Interviewer: The target is Prefoldin subunit beta: MEQQLQSIVQELQIIRGQIQSLTAQFNEVSLTIEALNNQSPDRSVYRALGGVLLEVEDRESLANDLASTKETLETHLSNLNEREEELRDQYKVATENAD

The starting antibody Fv is: VH: QVQLVQSGAEVKKPGASVKVSCKASGYTFTNSYMNWMRQAPGQGLEWMGWINPNSGLATYADKFQGRVTFTLDTSISTAYMELSRLRSDDTAVYYCARENLSGDHFNGSFDIWGQGTLVTVSS VL: DVVMTQSPLSLPVTLGQPASISCRSSQSLLNSRGGNYLHWYLQKPGQSPQLLIYLASNRASGVPDRFSGSGSGTDFTLKISRVEAEDVGVYYCMQALYLPYTFGQGTKLEIK

Structure prediction before any mutation:
Amino acid sequence: MEQQLQSIVQELQIIRGQIQSLTAQFNEVSLTIEALNNQSPDRSVYRALGGVLLEVEDRESLANDLASTKETLETHLSNLNEREEELRDQYKVATENAD
Amino acid sequence: QVQLVQSGAEVKKPGASVKVSCKASGYTFTNSYMNWMRQAPGQGLEWMGWINPNSGLATYADKFQGRVTFTLDTSISTAYMELSRLRSDDTAVYYCARENLSGDHFNGSFDIWGQGTLVTVSS
Amino acid sequence: DVVMTQSPLSLPVTLGQPASISCRSSQSLLNSRGGNYLHWYLQKPGQSPQLLIYLASNRASGVPDRFSGSGSGTDFTLKISRVEAEDVGVYYCMQALYLPYTFGQGTKLEIK
């Protein structure tokens, strides 16, 4: 019983940390996509890679990469949010049974 | 500047409900869980629960389960706490606080707090 | 619930002198990854709490280096190397490993 509660809490802490980290990444990617879409097509676009700015020749390919990244983040967040709900429910059941 | 601004003080009668708002500015609202605490006059702090701003899933301390509801309006970066069936011992200052954004893992500390909302319950 | 016990509850200190506050938890706050989920807050008169130390020993942004935290497991200490007038208020420890999160009863620091 005490070991079960400790295990649930430890996993919940990991999941909540992952949710916060991935949400921040999702929001950053979303802002980047918005900025790219609002930028004049005549302006040069650069991506930072390893401390170097590289000009993006194919803006459509960059937009597709960002959209794919956003979709991947959405899927991970959905799975993590479901897991958080499961862990919260397990914790509630475990505390009710202990009482 | 990062801040949480809460709604103004409230006076309520026993049996009523109160809804306190907490508006975030200076950061991306959904990046951080929102927590609620309260502090009765001359007393220490008491944690009431948190809400996941991405999913809207709330987790409540057992003491408040069934009387408190946390909600969000992400379009205006605002969190809400509603406490029902008020009693005189619910008289307290209520605080919202965001989870600390430091590091890449959960640590459960609160780095930014609202200014507090005094709720007085008297007959 | 995890009980957090602070000592002393009242701490009169002369300006410029060191101060030390103890916090003891009824259960270990050290998780399997080696972190201690113990945080310190200061509530100045008339203000909301502010974070001083997170994870037992890390100073929050903007906190002077005269504040330090130490300890592990069940026993934790907040130290102020040289107390200043602006340090007056109530200090709270909080554990964030188990639900519900719980606070110590507070230590009121005053200049004597």
């Amino acid at each position: 019983m005490e070991q079960q509660l400790q295990s649930i809490v430890q996993e919940l802490q990991i999941i909540r940390g992952q949710i916060q980290s991935l949400t921040a990444q999702f929001n950053e990617v979303s802002l980047t996509i918005e900025a790219l879409n609002n930028q004049s097509p005549d302006r040069s676009v650069y991506r930072a890679l390893g401390g170097v700015l590289l000009e993006v020749e194919d803006r459509e390919s960059l937009a597709n990469d960002l959209a794919s990244t956003k979709e991947t983040l959405e899927t991970h967040l959905s799975n993590l949010n479901e897991r958080e709900e499961e862990l919260r429910d397990q914790y509630k059941v475990a505390t009710e049974n202990a009482d | 500047q990062v801040q949480l601004v809460q709604s103004g003080a409230e006076v309520k009668k026993p049996g009523a409900s109160v809804k306190v708002s907490c508006k975030a500015s200076g950061y991306t609202f959904t990046n951080s869980y929102m927590n609620w605490m309260r502090q009765a006059p001359g007393q220490g702090l008491e944690w009431m629960g948190w809400i996941n701003p991405n999913s809207g899933l709330a987790t409540y301390a057992d003491k408040f389960q069934g009387r408190v509801t946390f909600t969000l309006d992400t379009s205006i970066s605002t969190a809400y706490m509603e406490l029902s069936r008020l009693r005189s011992d619910d008289t307290a200052v209520y605080y919202c606080a965001r989870e600390n954004l430091s590091g890449d893992h959960f640590n459960g500390s609160f780095d930014i707090w609202g200014q507090g909302t005094l709720v007085t319950v008297s007959s | 619930d995890v009980v957090m016990t602070q000592s002393p509850l009242s701490l009169p200190v002369t300006l410029g002198q060191p101060a030390s506050i103890s916090c003891r938890s009824s259960q270990s706050l050290l998780n399997s990854r080696g972190g201690n989920y113990l945080h310190w807050y200061l509530q100045k008169p008339g203000q909301s709490p502010q974070l001083l130390i997170y994870l037992a020993s890390n100073r929050a942004s903007g906190v002077p280096d005269r504040f330090s935290g130490s300890g592990s497991g069940t026993d934790f200490t907040l130290k102020i190397s040289r107390v200043e007038a602006e340090d007056v208020g109530v200090y709270y420890c909080m554990q964030a490993l188990y639900l519900p999160y719980t606070f110590g009863q507070g230590t009121k620091l005053e200049i004597k």

Designer: All the structures and binding effects here are computed predictions, and none is measured.

Interviewer: Numbering each chain sequentially, what does VL Tyr98Asn do?

Designer: This CDR-L3 tyrosine lies against target Gln6 and hydrogen-bonds to it. The mutant is far less likely to bind than the start, by the model. It has no reliable pose, but asparagine may be too short to replace the ring.

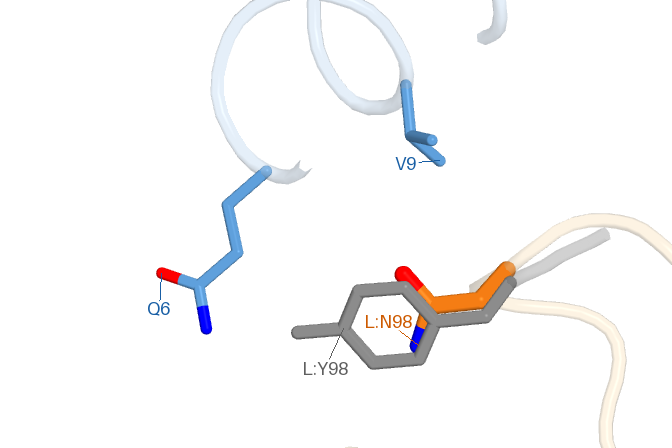
VL Tyr98Asn is overlaid on the earlier pose near Gln6 and Val9, with the old side chain gray, the new one orange and target residues blue. These views use one predicted model apiece and draw its polar contacts as dashes; the discussion ignores those that don't recur across predictions.

Interviewer: What about VH Leu57Tyr?

Designer: In CDR-H2, Leu57 rests against target Glu84, Glu85 and Arg88. Tyrosine is predicted to be very harmful. No convincing complex emerges, perhaps because the ring is too bulky to fit there.

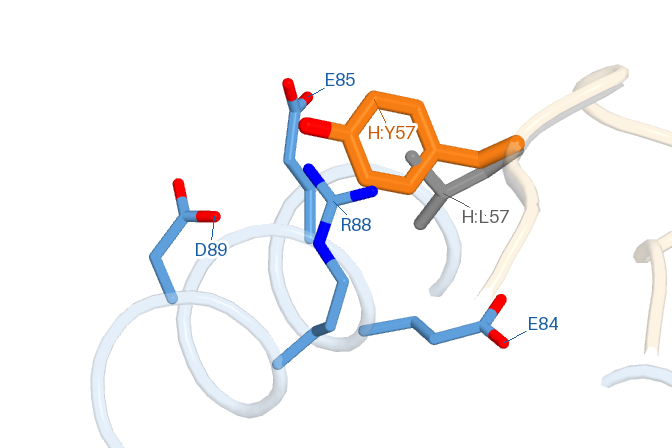
VH Leu57Tyr is overlaid on the earlier pose beside target Glu84, Glu85 and Arg88.

Interviewer: And VL Leu99Met?

Designer: This CDR-L3 leucine touches target Tyr91 and hydrogen-bonds to it through the backbone. The mutant is superior by the score and becomes the running best. Methionine makes the same contacts, so they don't explain the gain, though its flexible, unbranched chain may fit more easily.

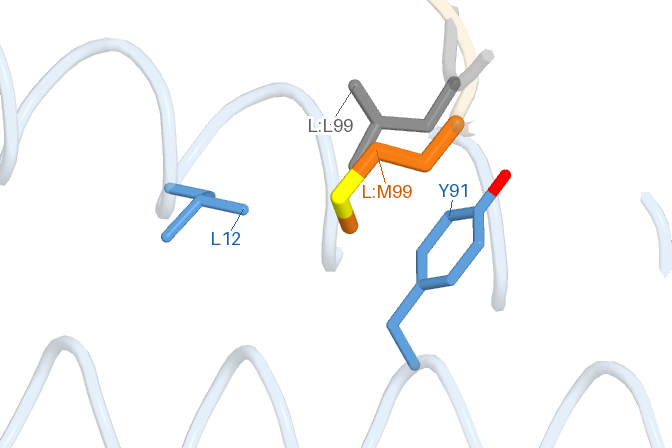
VL Leu99Met is shown with target Leu12 and Tyr91.

Interviewer: With Met99 carried forward, how does VH Trp50Tyr fare?

Designer: Trp50, in CDR-H2, covers target Leu12 and Arg16. The mutant is far inferior to the running best by the score. The binder shifts, Tyr50 finds no stable contact, and VL Tyr98 loses target Gln6. The smaller ring probably gives up packing and offers nothing in exchange.

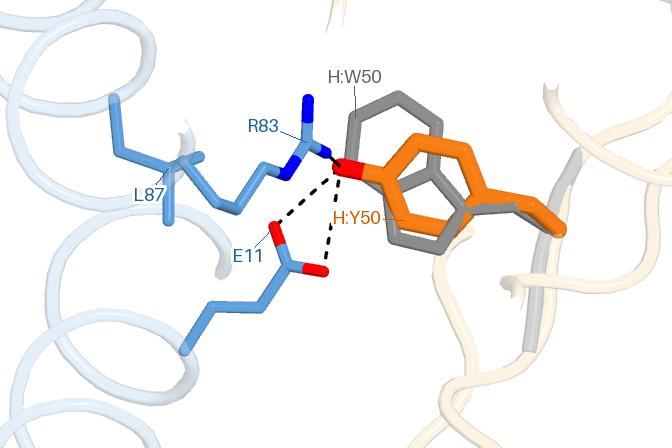
VH Trp50Tyr is shown with target Glu11, Arg83 and Leu87, the old binder overlaid on the new pose.

Interviewer: What happens with VH Tyr33Phe?

Designer: This CDR-H1 tyrosine contacts target Arg16, Gln20 and Glu84, with a hydrogen bond to Glu84. Removing its hydroxyl is predicted to be very harmful. Phenylalanine keeps the packing, adding target Ile19 and a backbone hydrogen bond to Gln20. However, the Glu84 bond goes, as does the one from VL Tyr98 to target Gln6. The hydroxyl seems to matter more than extra packing.

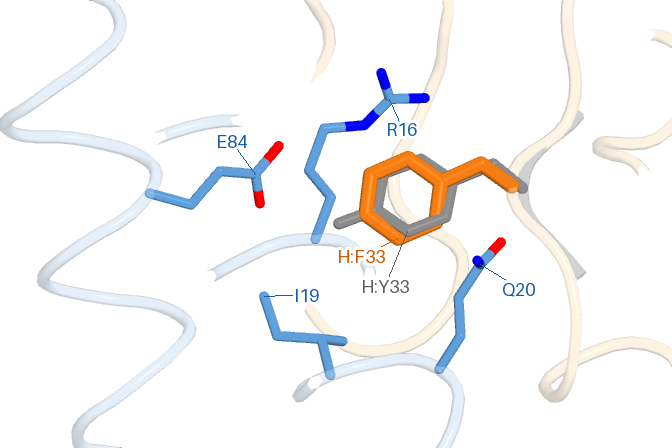
VH Tyr33Phe is shown among target Arg16, Ile19, Gln20 and Glu84.

Interviewer: How about VL Met99Phe?

Designer: Met99 has its packing and backbone bond with target Tyr91. By the model, the mutant is less likely to bind. Phenylalanine keeps both and also reaches target Leu12, so the contacts don't account for the drop. A rigid ring may fit less comfortably.

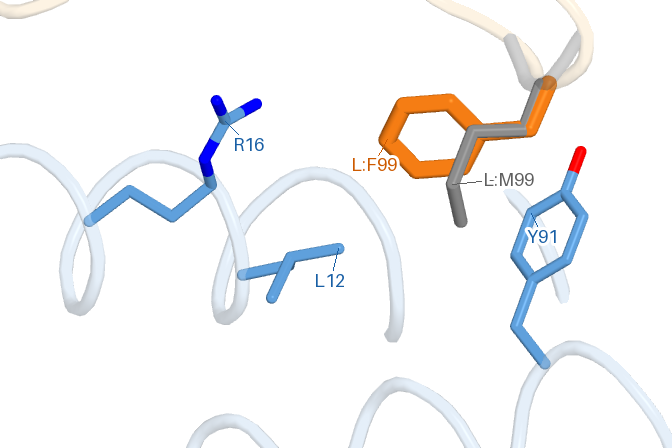
VL Met99Phe is shown with target Leu12, Arg16 and Tyr91.

Interviewer: And VL Met99Ile?

Designer: It replaces the same methionine against target Tyr91, and is inferior by the score. Both contacts survive, so the cause is unclear, but methionine now outranks two branched side chains and a ring, which suggests flexibility helps.

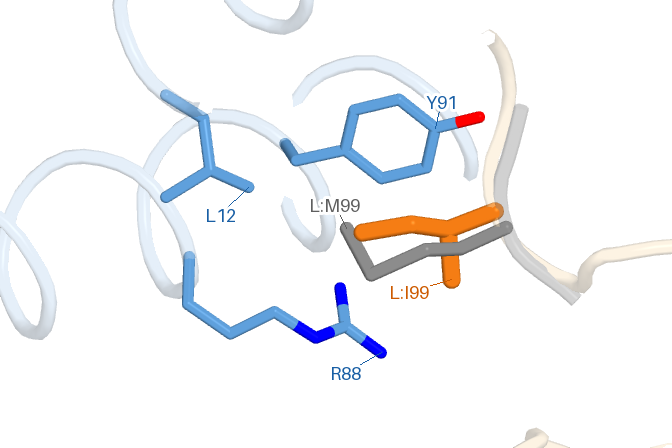
VL Met99Ile is shown with target Leu12, Arg88 and Tyr91.

Interviewer: What does VH Leu57Asn do?

Designer: Leucine lies along target Glu84, Glu85 and Arg88. This mutation is predicted to be very harmful. Asparagine only grazes Glu85 and Arg88, and VL Tyr98 loses its contact with target Val9. Given the tyrosine result, the carbon stems of these charged residues appear to suit a medium-sized nonpolar partner.

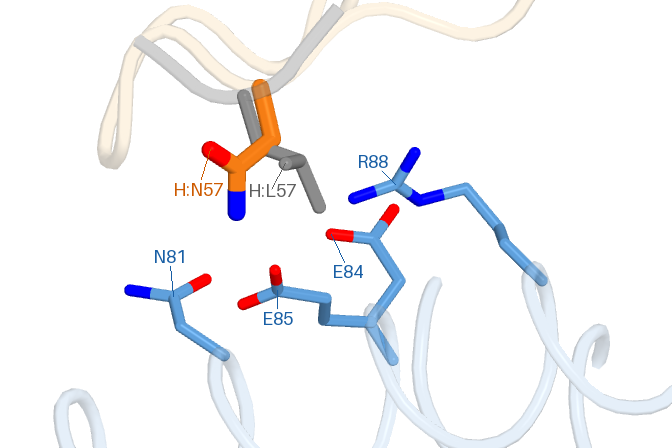
VH Leu57Asn is shown beside target Glu84, Glu85 and Arg88.

Interviewer: What about VH Asn31Arg?

Designer: This CDR-H1 asparagine touches target Ala24 and hydrogen-bonds to Asn27. The mutant is much less likely to bind, by the model. Arginine has no consistent partner, while VH Leu57 loses target Arg88 and VL Tyr98 loses target Val9. It is probably too long for this close polar contact.

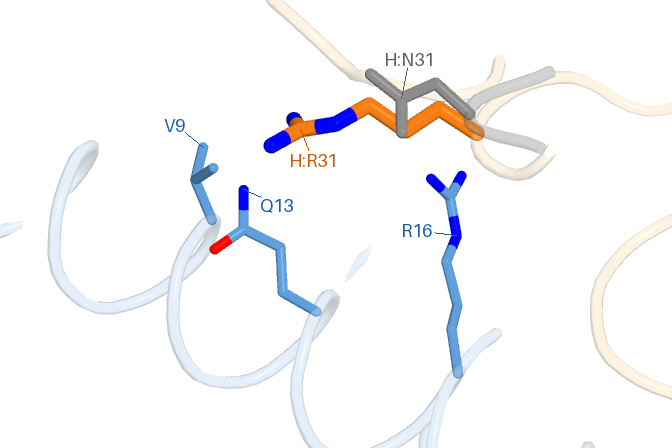
VH Asn31Arg is shown with target Val9, Gln13 and Arg16, the old binder overlaid on the new pose.

Interviewer: How does VH Ala58Leu fare?

Designer: Ala58, in CDR-H2, hydrogen-bonds to target Arg88 through its backbone. By the score, leucine is far inferior. The binder cannot be placed with confidence. A backbone bond needs no particular side chain, so added bulk may be disturbing the loop.

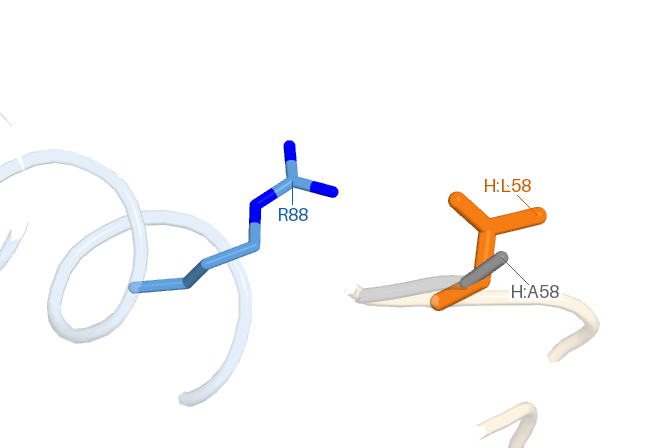
VH Ala58Leu is overlaid on the earlier pose near target Arg88.

Interviewer: And VH Ser55His?

Designer: This CDR-H2 serine sits against target Asn81. Histidine is predicted to be very harmful. There is no dependable pose, and a ring plausibly crowds a spot that suits a small residue.

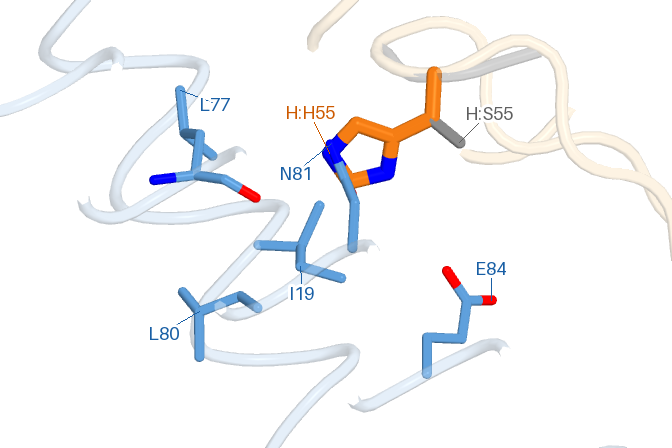
VH Ser55His is overlaid on the earlier pose near target Leu77, Asn81 and Glu84.

Interviewer: What happens with VH Asn54Leu?

Designer: In the same loop, Asn54 touches target Leu77 and hydrogen-bonds to Asn81. The mutant is far less likely to bind, by the model. Its placement is uncertain, but leucine is similar in size and has no polar group, which points to the missing hydrogen bond.

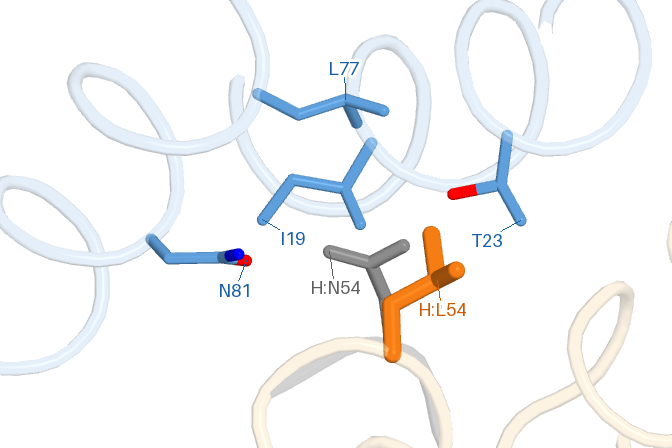
VH Asn54Leu is overlaid on the earlier pose near target Leu77 and Asn81.

Interviewer: What about VL Asn31Arg?

Designer: This asparagine, in CDR-L1, hydrogen-bonds to target Gln13. The mutant is far inferior by the score. No trustworthy pose results, and a long, charged side chain probably cannot reproduce the short amide's geometry.

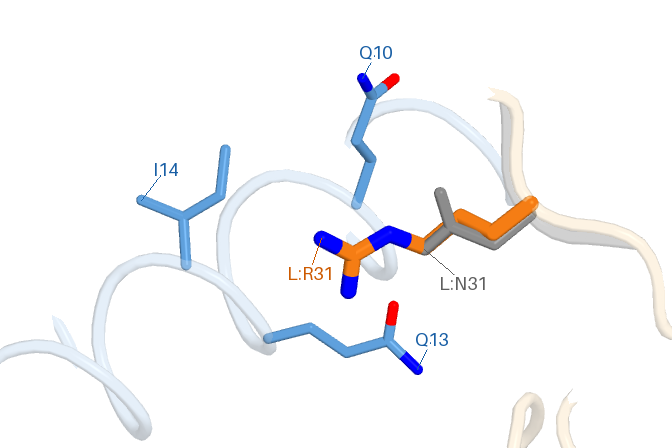
VL Asn31Arg is overlaid on the earlier pose near target Gln10, Gln13 and Ile14.

Interviewer: And VH Asn31Leu?

Designer: That is the asparagine contacting target Ala24 and Asn27. Leucine is predicted to be very harmful. The complex is left unresolved. Since arginine also fares badly, the position seems to need both compactness and hydrogen bonding.

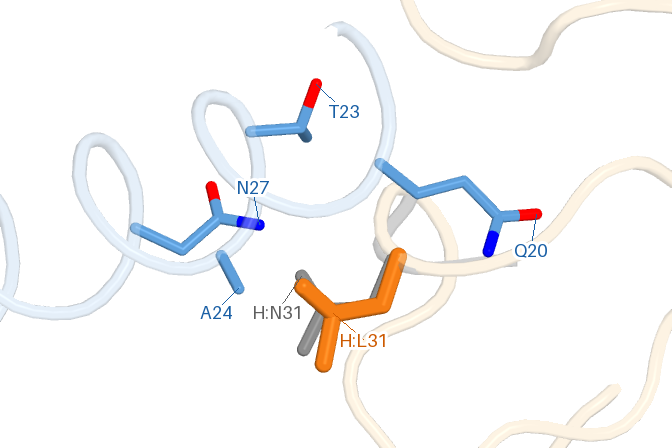
VH Asn31Leu is overlaid on the earlier pose near target Ala24 and Asn27.

Interviewer: What does VH Trp50Asp do?

Designer: The tryptophan lies over target Leu12 and Arg16. This mutant is more likely to bind, by the model, and becomes the running best. Asp50 forms a salt bridge with Arg16, which gives up its salt bridge to VH Glu99 and its hydrogen bond to VL Tyr101. A well-placed negative charge apparently repays the lost packing, as tyrosine could not.

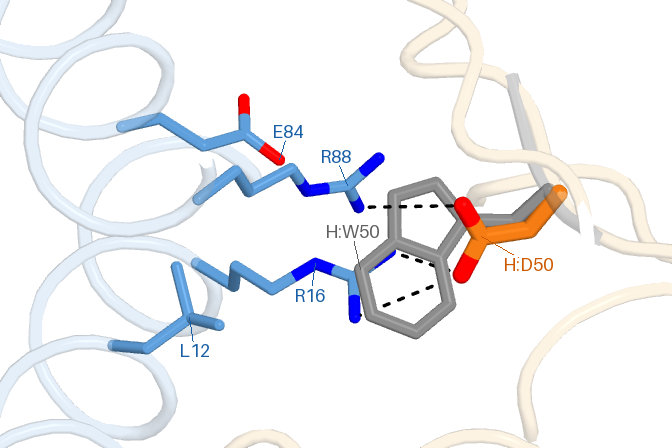
VH Trp50Asp is shown with target Leu12, Arg16, Glu84 and Arg88.

Interviewer: With VH Asp50 and VL Met99 in place, how does VL Ser32Arg fare?

Designer: Ser32, in CDR-L1, hydrogen-bonds to target Gln10. The mutant is far inferior by the score. Arginine holds no lasting contact and the binder moves, so VH Tyr33 loses target Gln20 and VH Asn54 loses its bond to target Asn81. Extra length here may unsettle the wider interface.

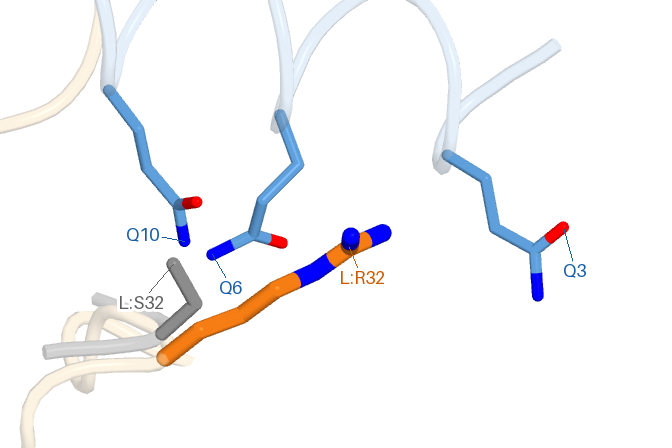
VL Ser32Arg is shown with target Gln3, Gln6 and Gln10.

Interviewer: What about VL Tyr101His?

Designer: This CDR-L3 tyrosine now only brushes target Arg16. The mutation is predicted to be harmful. Histidine makes no stable target contact. VH Glu99 regains its salt bridge to Arg16, but VH Tyr33 loses its backbone bond to target Gln20. The tyrosine may help by supporting neighboring loops.

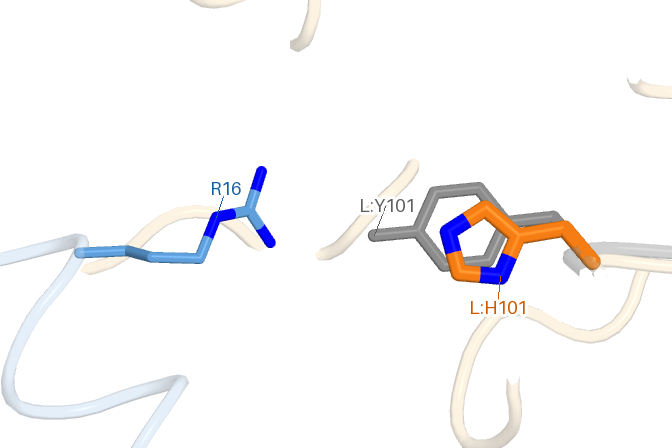
VL Tyr101His is shown beside target Arg16.

Interviewer: Which design is best overall?

Designer: The one carrying VL Leu99Met and VH Trp50Asp. It is far superior to the start by the score, and its interface is predicted with confidence: VH: QVQLVQSGAEVKKPGASVKVSCKASGYTFTNSYMNWMRQAPGQGLEWMGDINPNSGLATYADKFQGRVTFTLDTSISTAYMELSRLRSDDTAVYYCARENLSGDHFNGSFDIWGQGTLVTVSS VL: DVVMTQSPLSLPVTLGQPASISCRSSQSLLNSRGGNYLHWYLQKPGQSPQLLIYLASNRASGVPDRFSGSGSGTDFTLKISRVEAEDVGVYYCMQALYMPYTFGQGTKLEIK

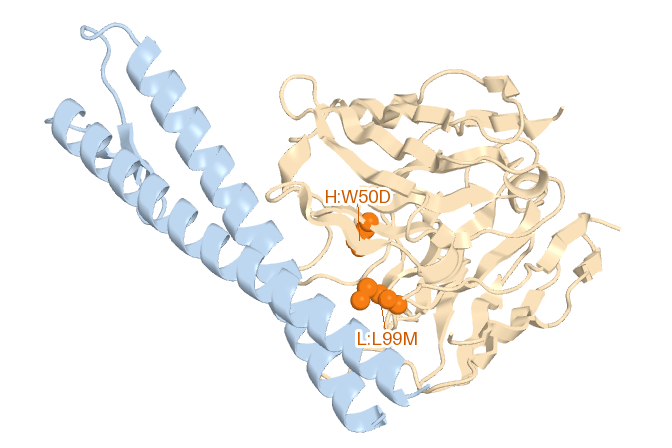
The final complex has the target pale blue, the binder pale orange, and VH Trp50Asp and VL Leu99Met as orange spheres.

Interviewer: What does this target want from a binder?

Designer: The predictions favor aspartate at VH 50 facing target Arg16, and flexible methionine at VL 99 against target Tyr91. They favor keeping tyrosine at VH 33 to bond with target Glu84, at VL 98 to reach target Gln6, and at VL 101, possibly as support. Leucine suits VH 57, along target Glu84, Glu85 and Arg88. Short polar side chains supply further hydrogen bonds: VH Asn31 to target Asn27, VH Asn54 to target Asn81, VL Asn31 to target Gln13, and VL Ser32 to target Gln10.

They argue against the arginine and leucine swaps tried at those polar sites, extra bulk at VH 55, 57 or 58, asparagine at VH 57, and tyrosine at VH 50. Nor is added contact enough: phenylalanine at VH 33 or VL 99 touches more of the target, yet is predicted to bind less well.